Target, a flavohemoprotein from Planctomycetes bacterium Pan216 (possibly one domain of it): MANLHESLRNLLLRTDEELAQQFYKIVIAKHPDIGRFFEGVDMRYQAAILTIGLESVIQYFVSRVEFQKRYLIRMGHKHYKLGIPRELFPKFSAVLIEVVKDFHKDDWTAELEHQWNEALHLGIETMFLGYVDELPGN

Starting binder, a 117-residue nanobody: QVQLQESGGGLVQPGGSLRLSCAASGFTGGLNVMRWYRQAPGEEREFVAFIPAGSGITNYADSVKGRFTISRDNGKNTLYLQMNSLKPEDTAVYFCVAVQLLQDDSWGQGTQVTVSS

In silico complex, binder last:
Amino acid sequence: MANLHESLRNLLLRTDEELAQQFYKIVIAKHPDIGRFFEGVDMRYQAAILTIGLESVIQYFVSRVEFQKRYLIRMGHKHYKLGIPRELFPKFSAVLIEVVKDFHKDDWTAELEHQWNEALHLGIETMFLGYVDELPGN
Amino acid sequence: QVQLQESGGGLVQPGGSLRLSCAASGFTGGLNVMRWYRQAPGEEREFVAFIPAGSGITNYADSVKGRFTISRDNGKNTLYLQMNSLKPEDTAVYFCVAVQLLQDDSWGQGTQVTVSS
Repeated sequence: MANLHESLRNLLLRTDEELAQQFYKIVIAKHPDIGRFFEGVDMRYQAAILTIGLESVIQYFVSRVEFQKRYLIRMGHKHYKLGIPRELFPKFSAVLIEVVKDFHKDDWTAELEHQWNEALHLGIETMFLGYVDELPGN
Repeated sequence: QVQLQESGGGLVQPGGSLRLSCAASGFTGGLNVMRWYRQAPGEEREFVAFIPAGSGITNYADSVKGRFTISRDNGKNTLYLQMNSLKPEDTAVYFCVAVQLLQDDSWGQGTQVTVSS
């Protein structure tokens, strides 16, 4: 059975943020509506942010720890306050799967693809719990 | 840490105009936006306006739509709020707020706007 933790660990060991840099190159070229949000942004800094986000999503998917859920909800709230529309997340997710698949080459399996899709779906839905004007207790 | 300096508040008669400014520095280079909030005495802070990054539309609270215009200086870290047709209900301290993904929101000290009848 393909292991999602192993997939992420192998990517992080092989890339000096190369995964994230390739991702943003492709997503900006393919989706101008996403790319407009990154005008004037330091893309090396943004690549590091993506790596942190991926680790958070996968750790929550595997462990289901409440602290990690709360972190994702807060990250969702930040995206809401930044004015990022919900409809961009599926486009973002699709490009990410494409890039992760390319990095795995022949090691990519249907089981691994299913796990990545499930993890990103859960992460995005959890972030959408933060798509409100005010978080509880804030 | 982001530094925010609001200015342009003051005393104005109903129907008058004011232009608020917010000078910002210290952004990390990631995605960020700036927003206007206000707080009247004894009230909670309320959203006023912001300019989203990207293809988003500028957003205004219903209470200020058509009277307030948010804008920014070209290539500068200065946010403006043009307030026209001012009403006594607009009396409040106006705050500039910087939002960044991995940092807590940064709030300015505020500038007082008083609309006297």

The site is largely helical. The target offers nonpolar surface at Phe37, Tyr45, Ile49, Met75 and Leu82, and positive charge at Lys78 and Lys81. The binder's CDR1 reaches from Tyr45 to Leu82, CDR2 lies near Phe37 and Gly83, and CDR3 covers Ile49 and the helix carrying the lysines.

Structures and effects on binding all come from computational prediction, not measurement. Numbering is sequential along each chain, rather than by an antibody scheme. Each step mutates the parent, the best binder so far.

## Step 1: positions 30 and 101

Gly30→Val changes a residue that grazes the target's Val41 and Tyr45, and Leu101→Ile one that rests on its Met75, His79 and Leu82. The pair is predicted to render the binder far less potent, so the starting design remains the parent.

Both new side chains reach the target's Ile49, and Val30 also meets Tyr45, but the binder's Leu31 leaves Ile84. Branching close to the backbone may strain either loop.

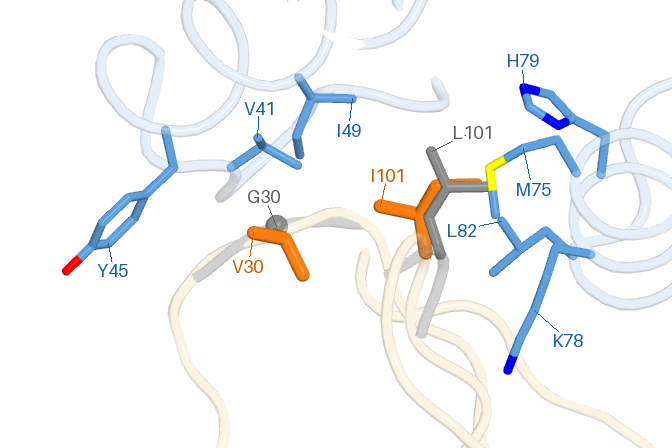
Leu101→Ile and Gly30→Val near the target's Tyr45, Ile49 and Met75, with old side chains gray, new ones orange and target residues blue. These views use one predicted model apiece and draw its polar contacts as dashes; only those that persist from model to model count as bonds in the text.

## Step 2: positions 33 and 104

Val33→Ala trims a side chain lying on the target's Leu82, and Asp104→Ala removes a charge that only skims its Lys78. After these mutations, the binder shows a predicted gain in affinity and becomes the parent.

Both alanines keep those contacts. The binder's Arg35 and Phe50 now pack against the target's Lys81, and Leu31 trades the target's Ile84 for Phe38. Less bulk at 33 may let this face settle closer, though either mutation could be responsible.

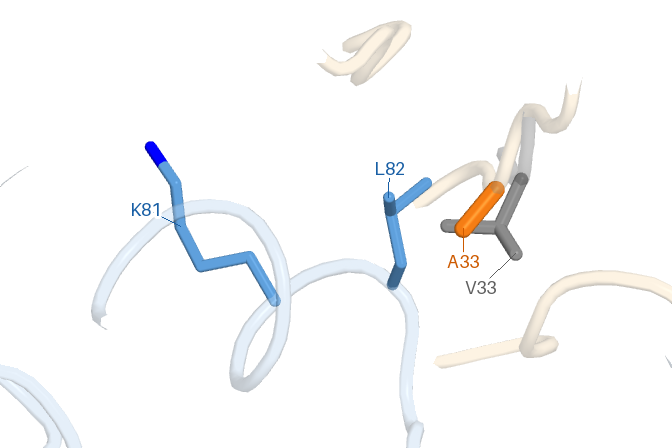
Val33→Ala beside the target's Lys81 and Leu82.

## Step 3: positions 31 and 50

Leu31→Phe enlarges a residue touching the target's Phe37, Phe38 and Leu82, while Phe50→Val shrinks one covering its Lys81, Leu82 and Gly83. Should both be adopted, the target is expected to be held about equally tightly. The parent stays.

Phe31 exchanges the target's Phe38 for Ile84, and Val50 only brushes Lys81. The binder's Ala53 loses a backbone hydrogen bond to Leu82, while its Ser55 gains one to Glu39. These changes may roughly cancel.

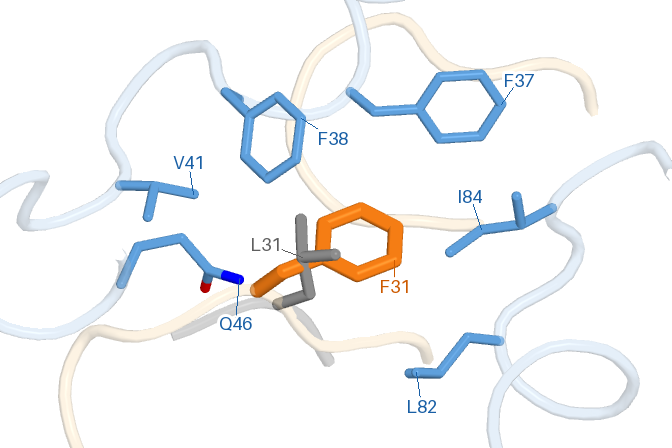
Leu31→Phe among the target's Phe37, Phe38, Leu82 and Ile84.

## Step 4: positions 35 and 99

Arg35→Asp replaces a hydrogen-bond donor to the backbone of the target's Lys81, and Val99→Tyr a residue nestled against its Lys81 and Leu82. Together they render the binder far less potent in the prediction and are dropped.

Asp35 finds no lasting contact, Tyr99 keeps only Lys81, and the binder's Asp105 loses its salt bridge to that lysine. Aspartate is short and cannot donate to a backbone carbonyl, which may explain part of the loss.

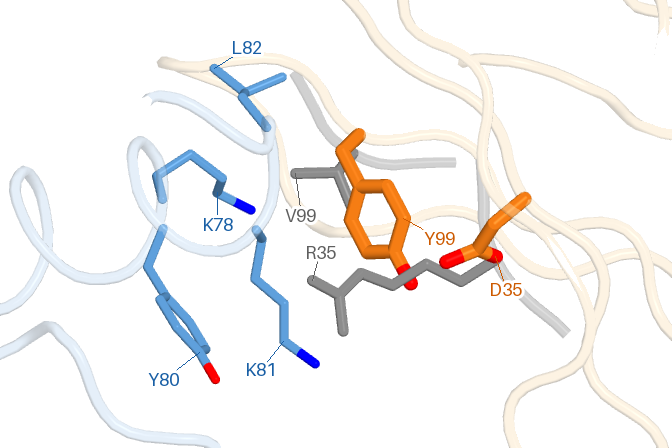
Val99→Tyr and Arg35→Asp near the target's Lys81 and Leu82.

## Step 5: positions 30 and 102

Gly30→Ile adds bulk at the fringe of the target's Val41 and Tyr45. Leu102→Phe puts a ring where leucine meets its Ile49 and Met75. The computed affinity falls below that of the parent, which is kept.

Phe102 additionally reaches the target's Ile52. Ile30 lies on Tyr45, but the binder's Thr28 leaves that ring and its Leu31 leaves Phe38 and Leu82. A side chain at 30 may unsettle the rest of CDR1.

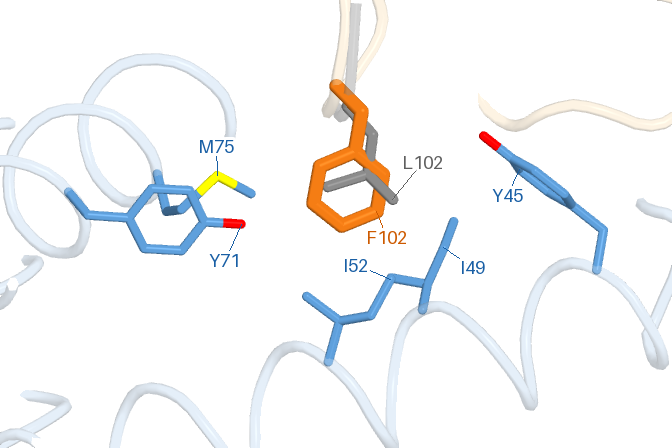
Leu102→Phe near the target's Ile49, Ile52 and Met75.

## Step 6: positions 52 and 104

Pro52→Ile alters a residue in light contact with the target's Leu82 and Gly83, and Ala104→Asp restores the original charge near its Lys78. With both, the target is predicted to be held far more weakly, so neither is retained.

Asp104 still only skims the lysine. Ile52 packs against the target's Phe37 and Leu82, but the binder's Phe50 loses Lys81 and Leu82. Proline may help preserve the shape of CDR2, although the returning aspartate could also contribute.

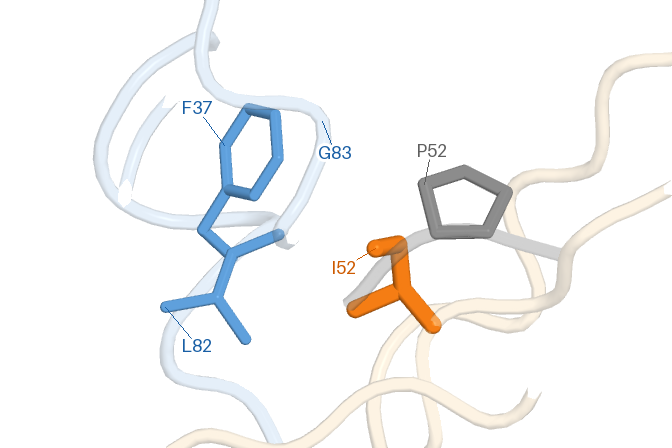
Pro52→Ile beside the target's Phe37, Leu82 and Gly83.

## Step 7: positions 55 and 105

Ser55→Glu changes a residue hydrogen-bonded to the target's Arg36 backbone and Glu39. Asp105→Val removes the salt-bridge partner of its Lys78 and Lys81. This makes the binder far less potent by prediction, and the parent stands.

No reliable bound arrangement emerges. Valine cannot pair with the lysines, and glutamate may repel the target's Glu39.

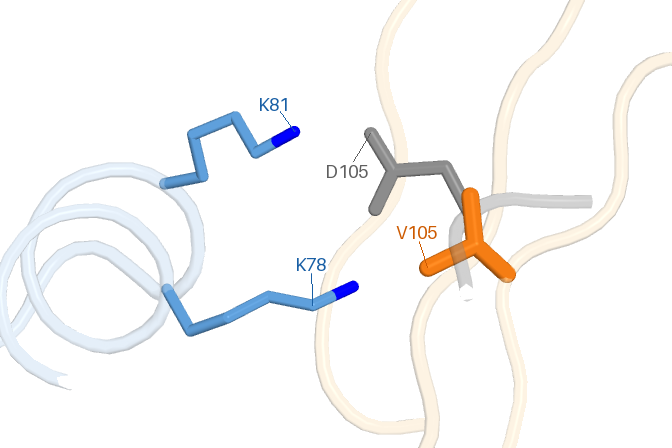
Asp105→Val by the target's Lys78 and Lys81, with the variant laid onto the parent's pose.

## Step 8: positions 35 and 100

Arg35→Glu reverses the charge of the residue bonded to the target's Lys81 backbone, and Gln100→Tyr changes one whose own backbone bonds to Lys78. After this pair, the binder shows a large predicted loss in affinity and is set aside.

Its placement on the target is uncertain. Like aspartate, glutamate cannot supply arginine's hydrogen bond, a plausible cause, while the tyrosine's share is unknown.

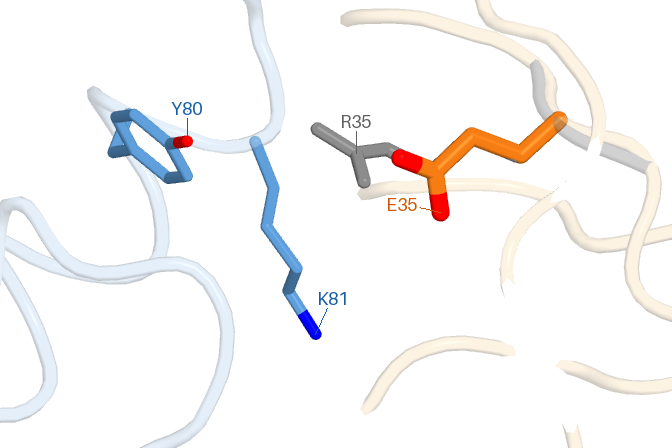
Arg35→Glu near the target's Tyr80 and Lys81, with the variant superposed on the parent's pose.

## Step 9: positions 35 and 99

Arg35→Gln puts a neutral residue at the contact with the target's Lys81, and Val99→Asp charges a position against its Lys81 and Leu82. Should these be adopted, the modelled hold on the target is far weaker. The parent is unchanged.

The prediction settles on no convincing complex. Glutamine can donate hydrogen bonds but may lack the reach, and aspartate is a poor match for a leucine surface.

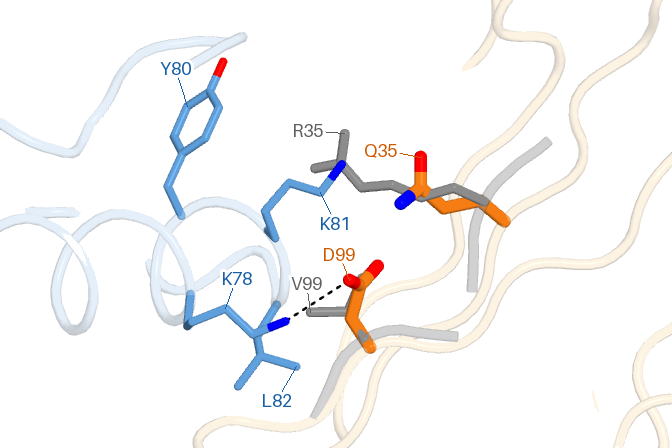
Val99→Asp and Arg35→Gln with the target's Lys78, Lys81 and Leu82.

## Step 10: positions 53 and 54

Ala53→Met lengthens a residue that touches the target's Leu82 and shares a backbone hydrogen bond with it. Gly54→Val fills a spot just off its Arg36 and Phe37. The mutations are predicted to leave the binder far less potent and are discarded.

The binder shifts on the target. Val54 meets Phe37, but Met53 has no stable partner and the binder's Arg35 loses its bond to Lys81. This turn probably has little room for larger residues.

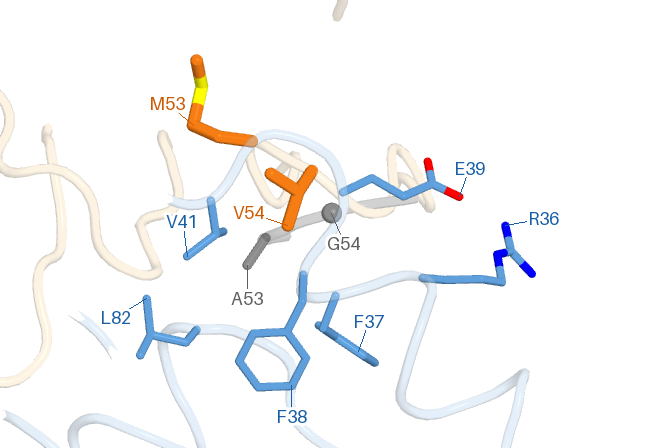
Gly54→Val and Ala53→Met near the target's Arg36, Phe37 and Leu82.

## Step 11: positions 28 and 33

Thr28→Trp enlarges a residue leaning on the target's Tyr45, and Ala33→Asp places a charge against its Leu82. The expected affinity drops far below that of the parent, which carries on.

The variant cannot be docked with confidence. Burying a carboxylate against leucine is likely costly, and tryptophan may be too bulky.

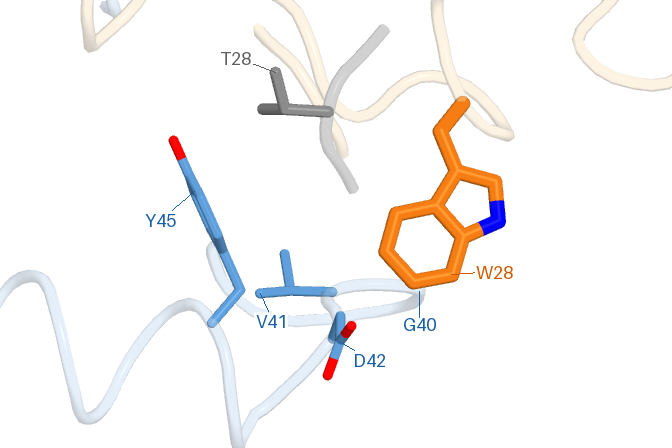
Thr28→Trp near the target's Asp42 and Tyr45, with the variant laid onto the parent's pose.

## Step 12: positions 50 and 52

Phe50→Arg replaces the ring over the target's Lys81, Leu82 and Gly83, and Pro52→His changes its more loosely engaged neighbour. With both in place, the target is predicted to be held more weakly. Neither is kept.

Arg50 retains only Gly83. The binder's His52, Ser55 and Ile57 gather on the target's Phe37, while its Leu31 and Ala53 lose contacts with Leu82. Positive charge near the target's Lys81 may be unfavorable, as may losing the proline.

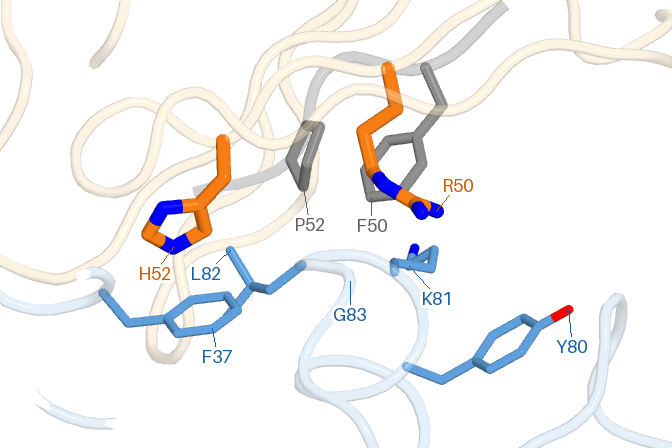
Phe50→Arg and Pro52→His near the target's Phe37, Leu82 and Gly83.

## Step 13: positions 30 and 50

Gly30→Arg adds a long side chain beside the target's Val41 and Tyr45, and Phe50→Tyr adds a hydroxyl to the ring over its Lys81 to Gly83. They lower the binder's predicted potency, so the parent remains.

Tyr50 hydrogen-bonds to the target's Gly83 backbone in place of the earlier packing. Arg30 lies on Tyr45, and the binder's Thr28 and Leu31 lose the same contacts as with Ile30, again suggesting that CDR1 accommodates glycine best.

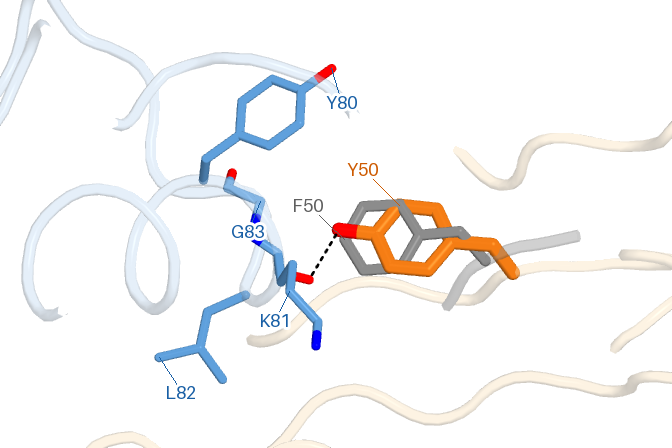
Phe50→Tyr beside the target's Lys81, Leu82 and Gly83.

## Step 14: positions 55 and 102

Ser55→Arg changes the partner of the target's Arg36 and Glu39, and Leu102→Lys charges the residue on its Ile49 and Met75. After these mutations, the binder shows a large loss in computed affinity and is not carried forward.

Arg55 keeps the backbone bond to Arg36 and forms a salt bridge with Glu39. Lys102 stays on Ile49 and bonds to the target's Tyr71 but leaves Met75. The new polar contacts may not repay the cost of putting charge on a nonpolar patch.

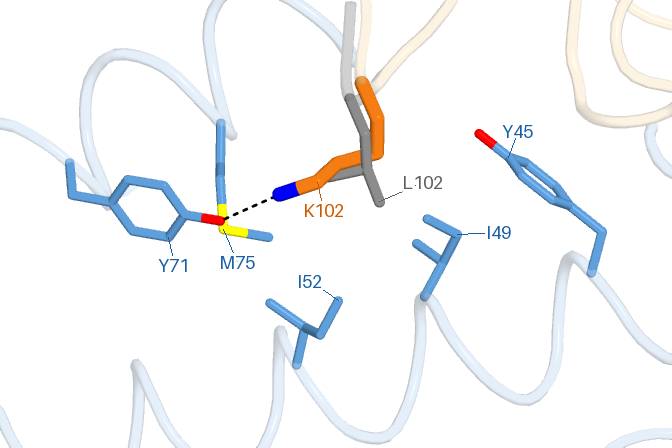
Leu102→Lys near the target's Ile49, Tyr71 and Met75.

## Step 15: positions 33 and 101

Ala33→Glu brings an acid to the target's Leu82, and Leu101→Met changes the residue set against its Met75, His79 and Leu82. Should both be adopted, the target is expected to be held far more weakly. The parent is retained.

No trustworthy binding mode is found. As with Asp33, charge against leucine is a likely cause, though methionine may also fit less well.

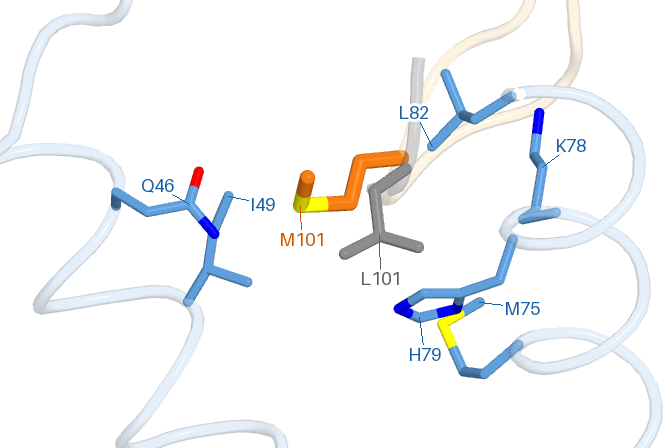
Leu101→Met among the target's Met75, His79 and Leu82, with the variant overlaid on the parent's pose.

## Step 16: positions 31 and 99

Leu31→Ser shortens the side chain on the target's Phe37, Phe38 and Leu82, and Val99→Ile extends the one on its Lys81 and Leu82. The pair renders the binder far less potent in the model and is dropped.

Ile99 keeps valine's contacts, but Ser31 merely grazes the target's Glu39 and Gly40. The binder's Thr28 and Gly29 also let go of Tyr45 and Asp42. CDR1 probably needs a hydrophobic anchor at 31, a role phenylalanine appears able to fill.

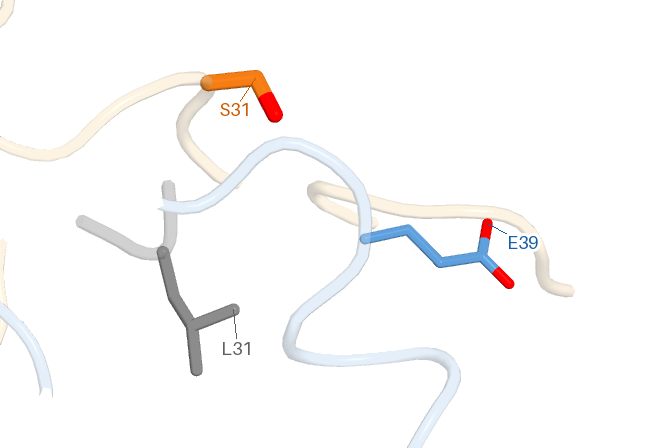
Leu31→Ser near the target's Glu39, with the parent laid onto the new pose.

## Step 17: positions 29 and 102

Gly29→Asn changes a residue joined backbone to backbone with the target's Asp42, and Leu102→Val shortens the one on its Ile49 and Met75. Predicted affinity falls steeply, leaving the parent in place.

Asn29 keeps the hydrogen bond and adds packing on Asp42, while Val102 loses Met75. These small differences do not readily explain so large a drop.

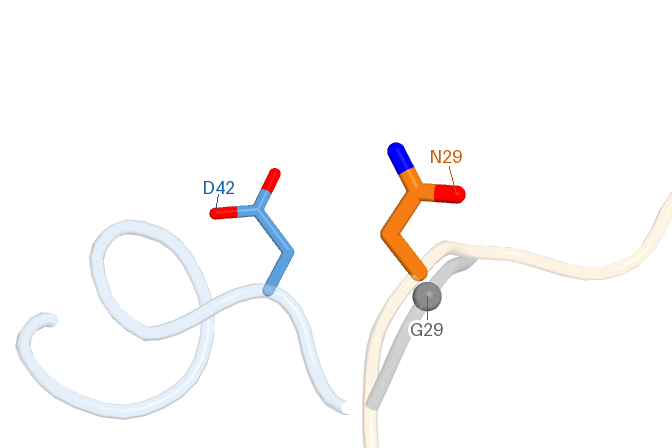
Gly29→Asn beside the target's Asp42.

## Step 18: positions 32 and 50

Asn32→Glu charges a residue that just brushes the target's Leu82, and Phe50→Leu reduces the side chain over its Lys81, Leu82 and Gly83. With both adopted, the target is predicted to be held more tightly, and this variant becomes the parent.

Both new residues touch the target only lightly. The binder's Ser55 gains a backbone hydrogen bond to Glu39, while its Leu31 and Ala53 lose contacts with Leu82. The contacts do not explain the gain, though Glu32 might complement the target's lysines from a distance.

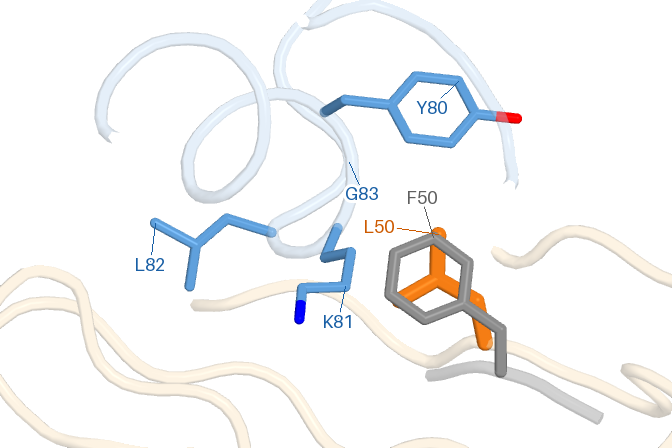
Phe50→Leu beside the target's Lys81, Leu82 and Gly83.

## The resulting design

The best design overall comes from step 18: QVQLQESGGGLVQPGGSLRLSCAASGFTGGLEAMRWYRQAPGEEREFVALIPAGSGITNYADSVKGRFTISRDNGKNTLYLQMNSLKPEDTAVYFCVAVQLLQADSWGQGTQVTVSS

It carries Asn32→Glu, Val33→Ala, Phe50→Leu and Asp104→Ala. It is predicted to bind far better than the starting nanobody, with a confidently modelled interface.

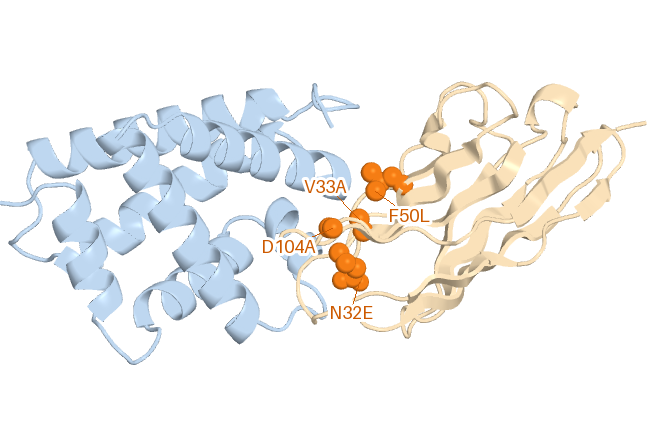
The final complex, with the target pale blue, the binder pale orange and side chains that differ from the start as orange spheres.

## What this target wants

Since mutations come in pairs, preferences at single positions are inferences. The predictions favor nonpolar binder residues on the target's nonpolar surface: a sizeable one at 31 for Phe37 and Phe38, compact Ala33 and Val99 at Leu82, Leu101 on Met75, His79 and Leu82, and Leu102 on Ile49. Position 50 does best with leucine, alongside Glu32, and needs no aromatic ring.

They also favor keeping the polar anchors. The binder's Arg35 bonds to the target's Lys81 backbone, Asp105 pairs with Lys78 and Lys81, and Ser55 bonds to Arg36 and Glu39. Backbone hydrogen bonds tie the binder's Gly29 to Asp42, and its Gln100 and Gln103 to Lys78.

The predictions weigh against charge at binder positions 33, 99 and 102, replacing Arg35 or Pro52, and adding bulk at Gly29, Gly30, Ala53 or Gly54. Extra contacts alone are a poor guide, since they often come with losses at neighbouring residues.